User: A phenylalanine sits next to a tryptophan on one helix of Cmr5, a CRISPR type III-B/RAMP module-associated protein from Cyanophyceae. I have a helical minibinder designed against that site.

The target sequence, possibly a single domain, is: MSLDLGDPRAITQPVYEALNGLRSAYNVARDKGQIKAEDYQKRLREQKSQTQELYTFLATWGLMRLRAEEMSRNDWEKPPAEIPLFQRAKKNQEGKREAISCFFECLEKVAKVNNLASEKGIETLNQLKSEDYIGLTGIALAVAKEFSFWADAIYPDIKGGESE

The starting binder is: SEEELERLIKELKDLKAEAKTSDDVEGLLKRAIKVYIKAFKVAKKSKDDEQKAAPLLKLLMRVVFEAEETEEALEAAS

Modelled complex:
Amino acid sequence: MSLDLGDPRAITQPVYEALNGLRSAYNVARDKGQIKAEDYQKRLREQKSQTQELYTFLATWGLMRLRAEEMSRNDWEKPPAEIPLFQRAKKNQEGKREAISCFFECLEKVAKVNNLASEKGIETLNQLKSEDYIGLTGIALAVAKEFSFWADAIYPDIKGGESE
Amino acid sequence: SEEELERLIKELKDLKAEAKTSDDVEGLLKRAIKVYIKAFKVAKKSKDDEQKAAPLLKLLMRVVFEAEETEEALEAAS
Repeated sequence: MSLDLGDPRAITQPVYEALNGLRSAYNVARDKGQIKAEDYQKRLREQKSQTQELYTFLATWGLMRLRAEEMSRNDWEKPPAEIPLFQRAKKNQEGKREAISCFFECLEKVAKVNNLASEKGIETLNQLKSEDYIGLTGIALAVAKEFSFWADAIYPDIKGGESE
Repeated sequence: SEEELERLIKELKDLKAEAKTSDDVEGLLKRAIKVYIKAFKVAKKSKDDEQKAAPLLKLLMRVVFEAEETEEALEAAS
């Protein structure tokens, strides 16, 4: 599926940039000695695993459950963006939260739905008309499919996923 | 080796060209990512795999863009 039929890169480019950007930030932190090698590997494995599962999760449980899943992994009193990347390691499966966060940032850009990626994301989804929610879900599945492909490309050196 | 890496890069470029006329985009992309991963592993044996990895990833992205453009054109024709 394509959102803007005039440009086939409308989904691919944001997904590539989001995942490449996330991994690059971790690579910088590693090179500066700001994260232990063990934690670096754990975070990237979690990112890859979650990214590979996005399509199946959405197809099975839907957007609302995925949004809630990301929030359930974040129990901080302040926004995650205010906590340095390497200092978020104490929460359960933070790499998976980071992958879901990237997904909603991409979906917000692609679908042009304001406040989807922010802390108000659950409210935003609750306020959508049924037709818009169904349409957004279709766009989300296309975005998730791109995430699955790019997981292998961005994390080729990270063990995660079954085959290949 | 640098010779093997150049061969794999050429293979990715050939897949990009093949994408323009492919009637099996999914199969082509599976081939492309396998070639890319192999090239990544060869490049990783060098001392600066980030500098060599970025051009490979960008080339894969261009294969994907070409394949998606072909798939969209085929869907429009049906």

How do the two meet?

Reply: All structures and binding outcomes here come from computation rather than measurement. The binder's second and third helices cover the target's Phe149, Trp150 and Ala153, reaching Thr12 and Tyr16 on another helix and Pro156 in a loop. Each candidate is built from, and compared with, the best design so far, called the current lead.

User: What does p.Ile33Asp do in the binder's second helix?

Reply: It is predicted to impair binding. Ile33 rests against the target's Phe149, Asp152 and Ala153, whereas the aspartate candidate cannot be placed reliably. A negative charge probably suits neither the nonpolar surface nor the nearby Asp152.

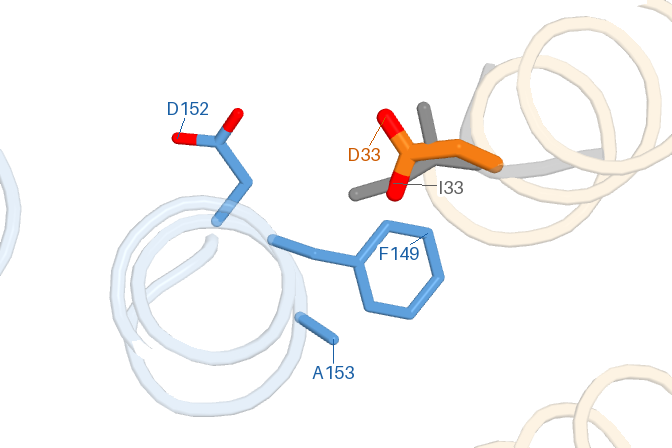
The p.Ile33Asp substitution near target Phe149, Asp152 and Ala153, with the old side chain gray, the new one orange and target residues blue. Here and below, any dashes link polar atoms that lie close in one sampled model; some don't hold up in repeat predictions, and the text doesn't count them.

User: What about p.Lys44Arg together with p.Phe65Leu?

Reply: Predicted affinity is essentially unchanged. Either basic residue at 44, in the second helix, only grazes the target's Asp157. In the third helix, Phe65 lies against the target's Arg9, Thr12 and Gln13, while leucine keeps only Arg9. The binder's Met61 picks up Thr12 and Gln13, which may compensate.

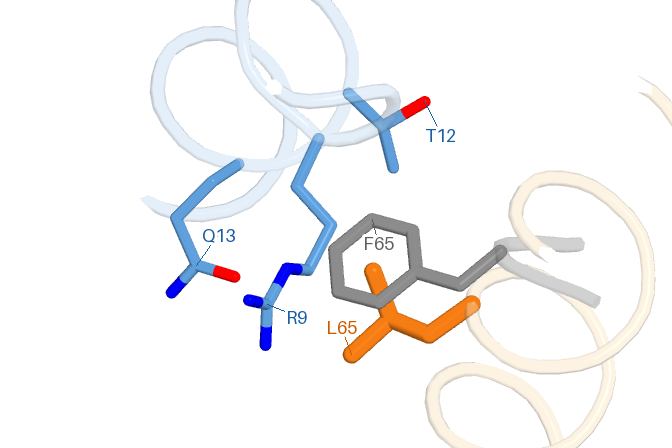
The p.Phe65Leu substitution with target Arg9, Thr12 and Gln13.

User: How does p.Lys34Tyr fare?

Reply: This candidate is expected to be a much weaker binder. Lys34, in the second helix, lies along the target's C-terminal Glu164, and with tyrosine the binding arrangement becomes uncertain. Losing a positive charge near an acidic tail could contribute.

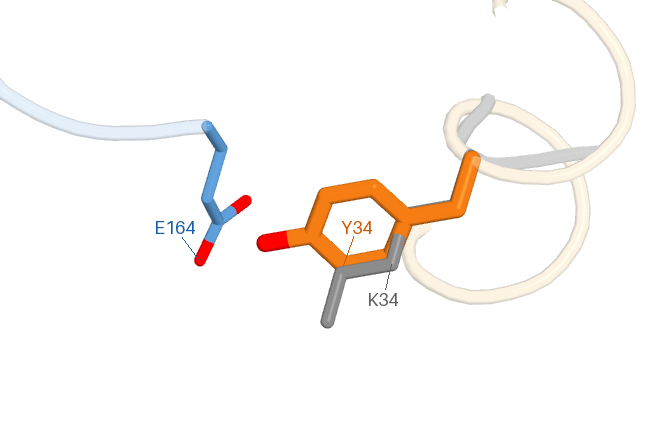
The p.Lys34Tyr variant laid onto the earlier design's pose, with target Glu164.

User: And p.Glu69Val, in the third helix?

Reply: That gives a predicted loss. Glu69 has no consistent target contact in the starting design, yet the valine candidate has no dependable placement. The contacts don't explain this, although valine is generally less favorable in a helix.

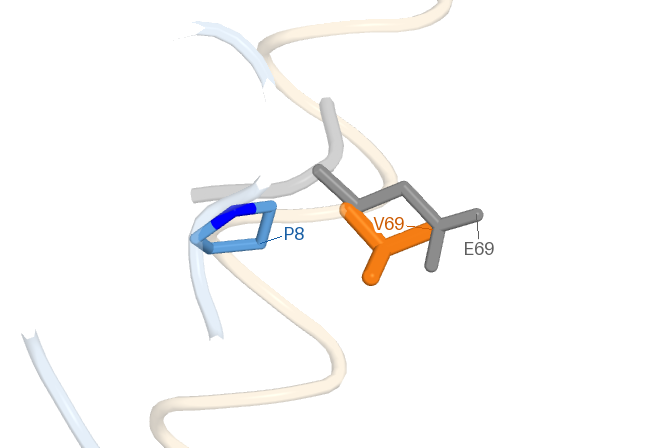
The p.Glu69Val substitution near target Pro8.

User: What happens with p.Phe65Leu alone?

Reply: Predicted binding stays about level. Where phenylalanine covers the target's Arg9, Thr12 and Gln13, leucine just brushes Arg9 and Thr12. Both leucine candidates hold their ground, so the ring seems dispensable.

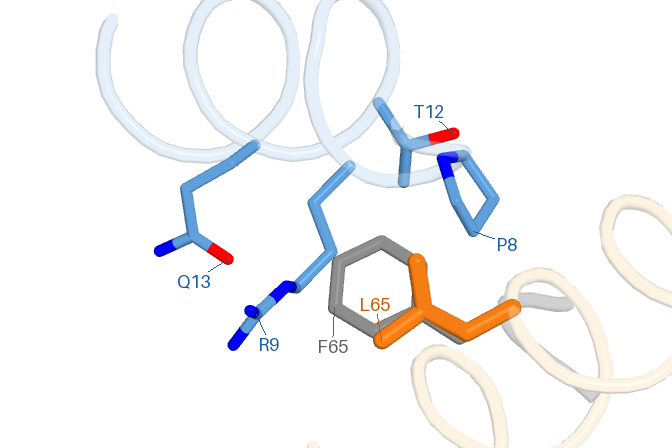
The p.Phe65Leu substitution with target Pro8, Arg9, Thr12 and Gln13.

User: What is the result of p.Lys34Ser?

Reply: Predicted affinity decreases sharply. The lysine's contact with target Glu164 gives way to a complex that cannot be modelled with confidence. Small serine and large tyrosine both fare badly, which points to lysine's charge or flexible reach rather than a simple clash.

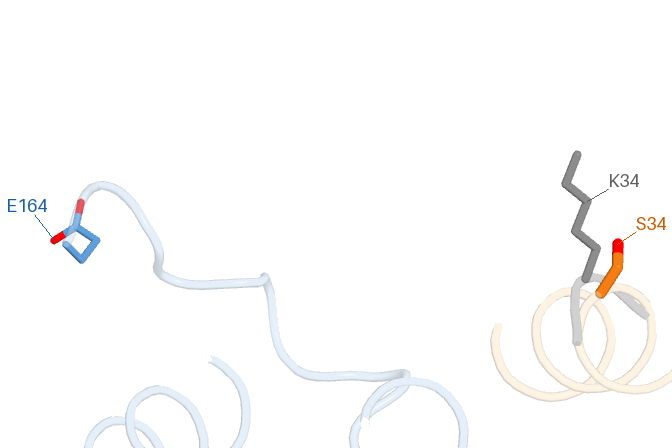
The p.Lys34Ser substitution with target Glu164.

User: How about p.Ile33Leu?

Reply: It is predicted to improve binding, and this candidate becomes the current lead. Leucine meets the same target residues as isoleucine: Phe149, Asp152 and Ala153. It stays nonpolar, unlike aspartate, and branching farther from the backbone may suit both the surface and the helix.

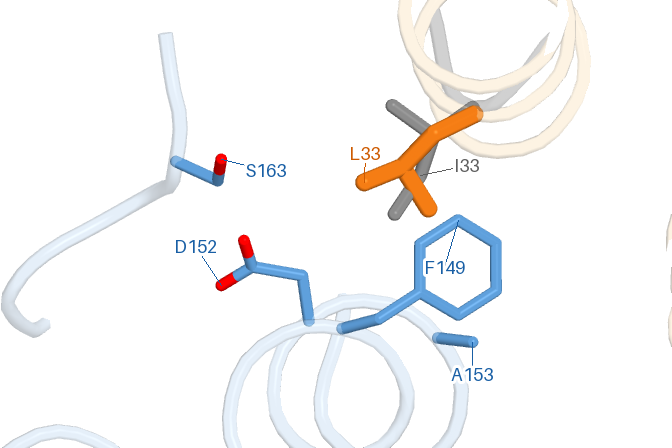
The p.Ile33Leu substitution with target Phe149, Asp152, Ala153 and Ser163.

User: What does p.Met61Val do in the third helix?

Reply: Predicted affinity increases, so Val61 joins Leu33 in the current lead. Methionine and valine both sit against the target's Tyr16 and Trp150. With the partners unchanged, one plausible reason is that a compact side chain fits these rings while giving up less freedom of movement.

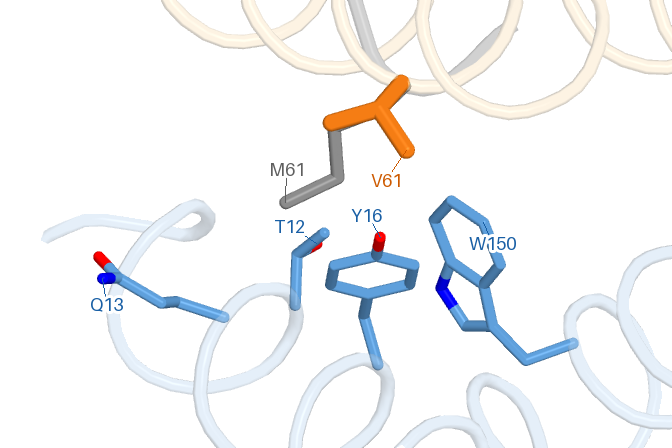
The p.Met61Val substitution with target Thr12, Gln13, Tyr16 and Trp150.

User: And p.Val64Ile, a turn farther along?

Reply: The result is a large predicted loss. Isoleucine still touches the target's Phe149 and Trp150, as valine does, but the binder's Phe65 loses target Arg9, and its Glu50 comes near the like-charged target Asp31. The extra carbon may crowd the aromatic pair and shift the binder.

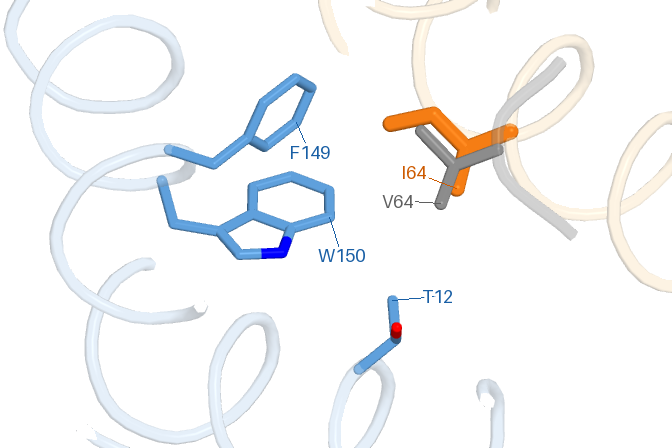
The p.Val64Ile substitution with target Thr12, Phe149 and Trp150.

User: How does p.Leu29Val compare?

Reply: There is no clear change in predicted affinity. Leu29, in the second helix, only skims the target's Phe149. Valine makes fuller contact with the ring, but that apparently adds little, and the current lead stands.

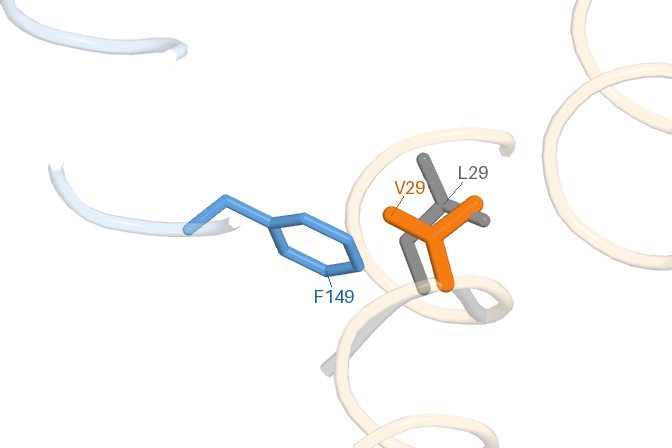
The p.Leu29Val substitution with target Phe149.

User: What follows from p.Phe40Leu?

Reply: It is predicted to impair binding severely. Phe40, in the second helix, spans the target's loop residues Pro156 and Asp157, while leucine reaches only Pro156. The binder's Tyr36 also loses its contact with that proline. Aromatic rings stack well against proline, so Phe40 may hold this part of the interface together.

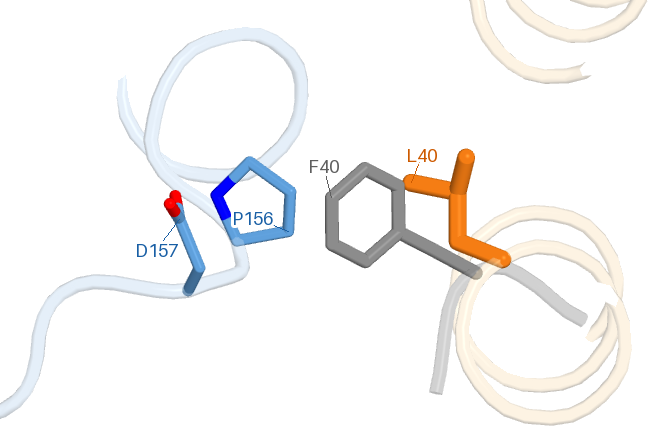
The p.Phe40Leu substitution with target Pro156 and Asp157.

User: What about p.Tyr36Ile combined with p.Leu57Glu?

Reply: A far weaker binder is expected. Tyr36 hydrogen-bonds to the backbone of target Ala153 and lies against Ala153 and Pro156, while Leu57, in the third helix, also covers Ala153. With both replaced, no reliable arrangement emerges. Isoleucine cannot make that hydrogen bond and glutamate brings charge to a nonpolar patch, but this candidate cannot separate their effects.

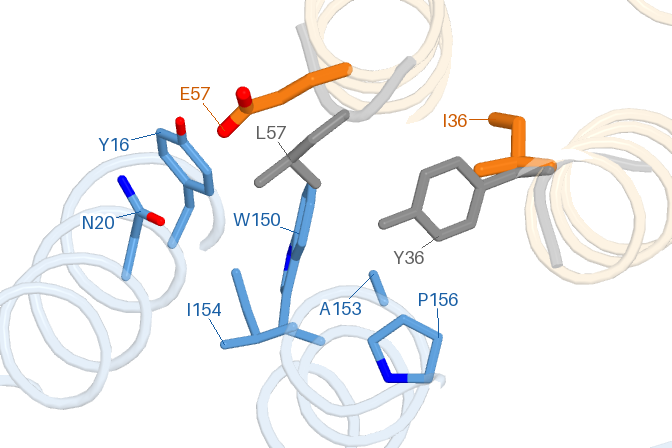
The p.Tyr36Ile and p.Leu57Glu variant laid onto the earlier design's pose, with target Tyr16, Asn20, Trp150, Ala153, Ile154 and Pro156.

User: Where does p.Glu72Gln land?

Reply: It is about even with the current lead in predicted binding. Glu72, late in the third helix, touches the target's Pro8 and sits near the like-charged Asp7. Glutamine removes that charge, contacts Asp7 and hydrogen-bonds to target Arg9. This looks favorable, but such interactions may count for little at the edge of an interface.

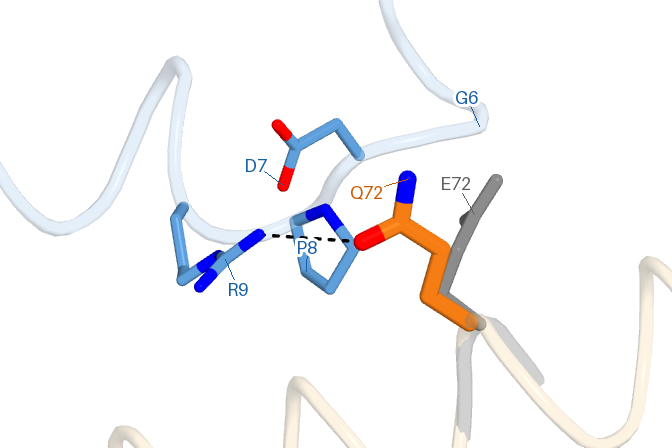
The p.Glu72Gln substitution with target Gly6, Asp7, Pro8 and Arg9.

User: What does p.Leu29Tyr give?

Reply: Predicted affinity decreases. Tyrosine presses against the target's Phe149, which leucine only grazes. Valine also makes that contact without a penalty, so the ring's bulk or its hydroxyl is the likelier problem.

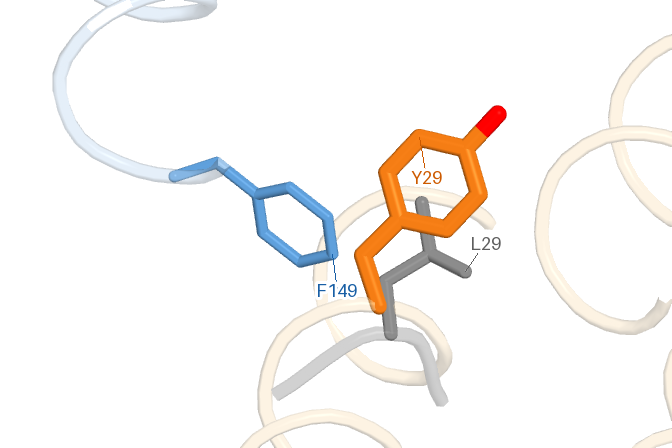
The p.Leu29Tyr substitution with target Phe149.

User: And p.Leu29Lys with p.Val63Ile?

Reply: The pair brings a predicted gain, and both carry forward into the current lead. In place of leucine's glancing contact, Lys29 lays its chain against target Phe149 and forms a salt bridge with target Glu146. Neither residue at 63, in the third helix, consistently touches the target, and the binder's Phe65 loses target Arg9. The salt bridge is an appealing explanation, but Ile63 could help within the binder, and neither substitution is tested alone.

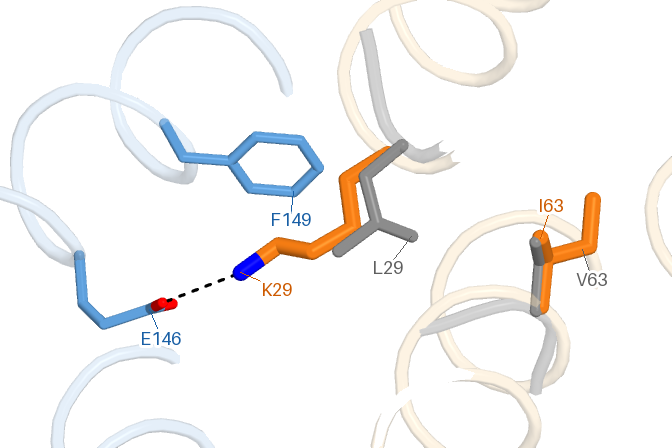
The p.Leu29Lys and p.Val63Ile substitutions with target Glu146 and Phe149.

User: What does p.Leu57Glu do by itself?

Reply: It causes a steep predicted loss. Leu57 covers the target's Ala153, but the glutamate candidate adopts a different pose. There, Glu57 touches target Gly62 and Met64 and hydrogen-bonds to Tyr133 and the backbone of Met64 and Arg65. The original patch probably cannot accommodate the charge. This substitution might therefore account for the earlier paired result, leaving the effect of p.Tyr36Ile unknown.

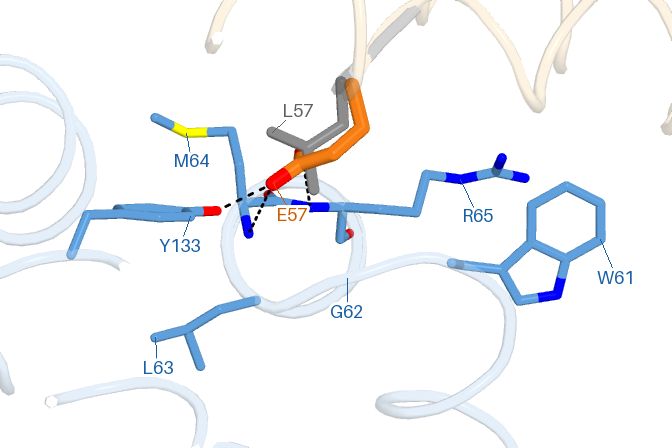
The p.Leu57Glu substitution, with the old binder laid onto the new pose, near target Trp61, Gly62, Leu63, Met64, Arg65 and Tyr133.

User: How does p.Ile37Gln turn out?

Reply: Predicted affinity holds roughly steady, and the current lead stays. Ile37, in the second helix, lightly touches the target's Asp152 and Pro156, and glutamine brushes only Asp152. Such a marginal position seems to accept a polar side chain.

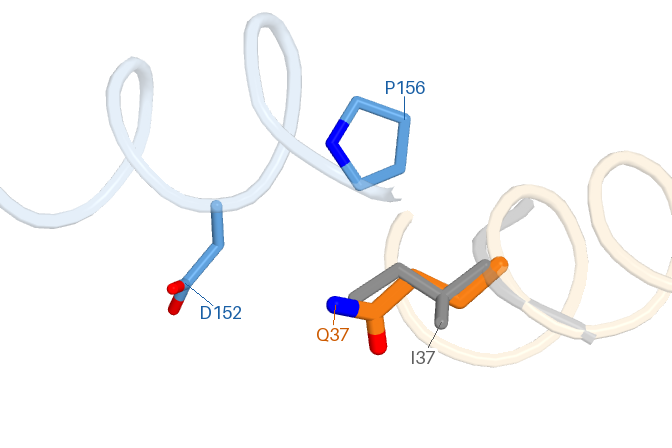
The p.Ile37Gln substitution with target Asp152 and Pro156.

User: What about p.Ile9Thr, in the first helix?

Reply: It makes no appreciable difference to predicted binding. Neither isoleucine nor threonine here has a lasting contact with the target, and the substitution is not kept.

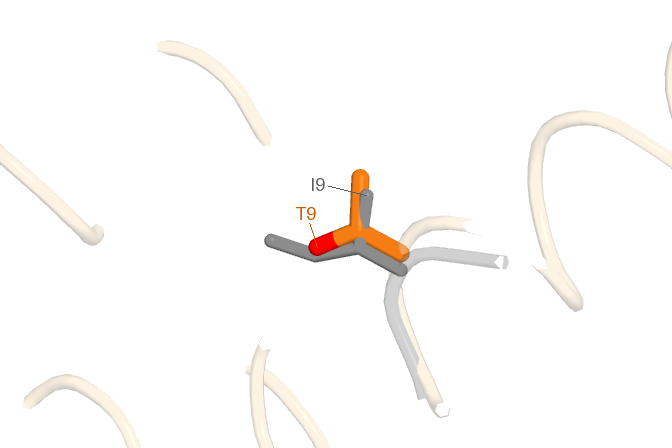
The p.Ile9Thr substitution, with no target residue close enough to be drawn.

User: Which design comes out best overall?

Reply: The one carrying p.Leu29Lys, p.Ile33Leu, p.Met61Val and p.Val63Ile. It is expected to be a much stronger binder than the starting design, and its interface is modelled with confidence.

Its sequence is: SEEELERLIKELKDLKAEAKTSDDVEGLKKRALKVYIKAFKVAKKSKDDEQKAAPLLKLLVRIVFEAEETEEALEAAS

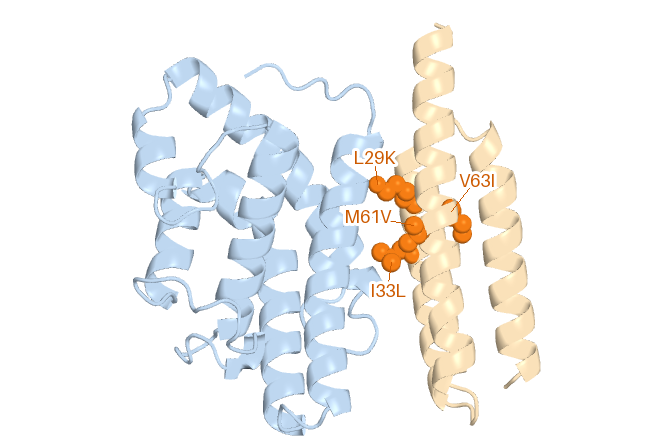
The whole final complex, with the target pale blue, the binder pale orange and side chains that differ from the start as orange spheres.

User: So what does this target want from a binder?

Reply: The predictions favor closely fitted nonpolar side chains over the target's Phe149, Trp150, Ala153 and Tyr16. On the binder, that means leucine at 33 and 57 and compact valine at 61 and 64. Toward the target's Pro156, they favor phenylalanine at 40, beside Tyr36 and its hydrogen bond to the target backbone, although the tyrosine's own contribution is not isolated.

Around that core, they favor charged residues. Lys29, which comes with Ile63, pairs with target Glu146. Glu69 forms a salt bridge with target Arg9 in the final model, and Lys34 is worth keeping even though its contact with target Glu164 does not persist there. Binder positions 9, 37, 44, 65 and 72 tolerate the substitutions tried.

The predictions argue against acidic residues at 33 or 57, extra bulk at 64, leucine at 40, tyrosine at 29, valine at 69, and tyrosine or serine at 34.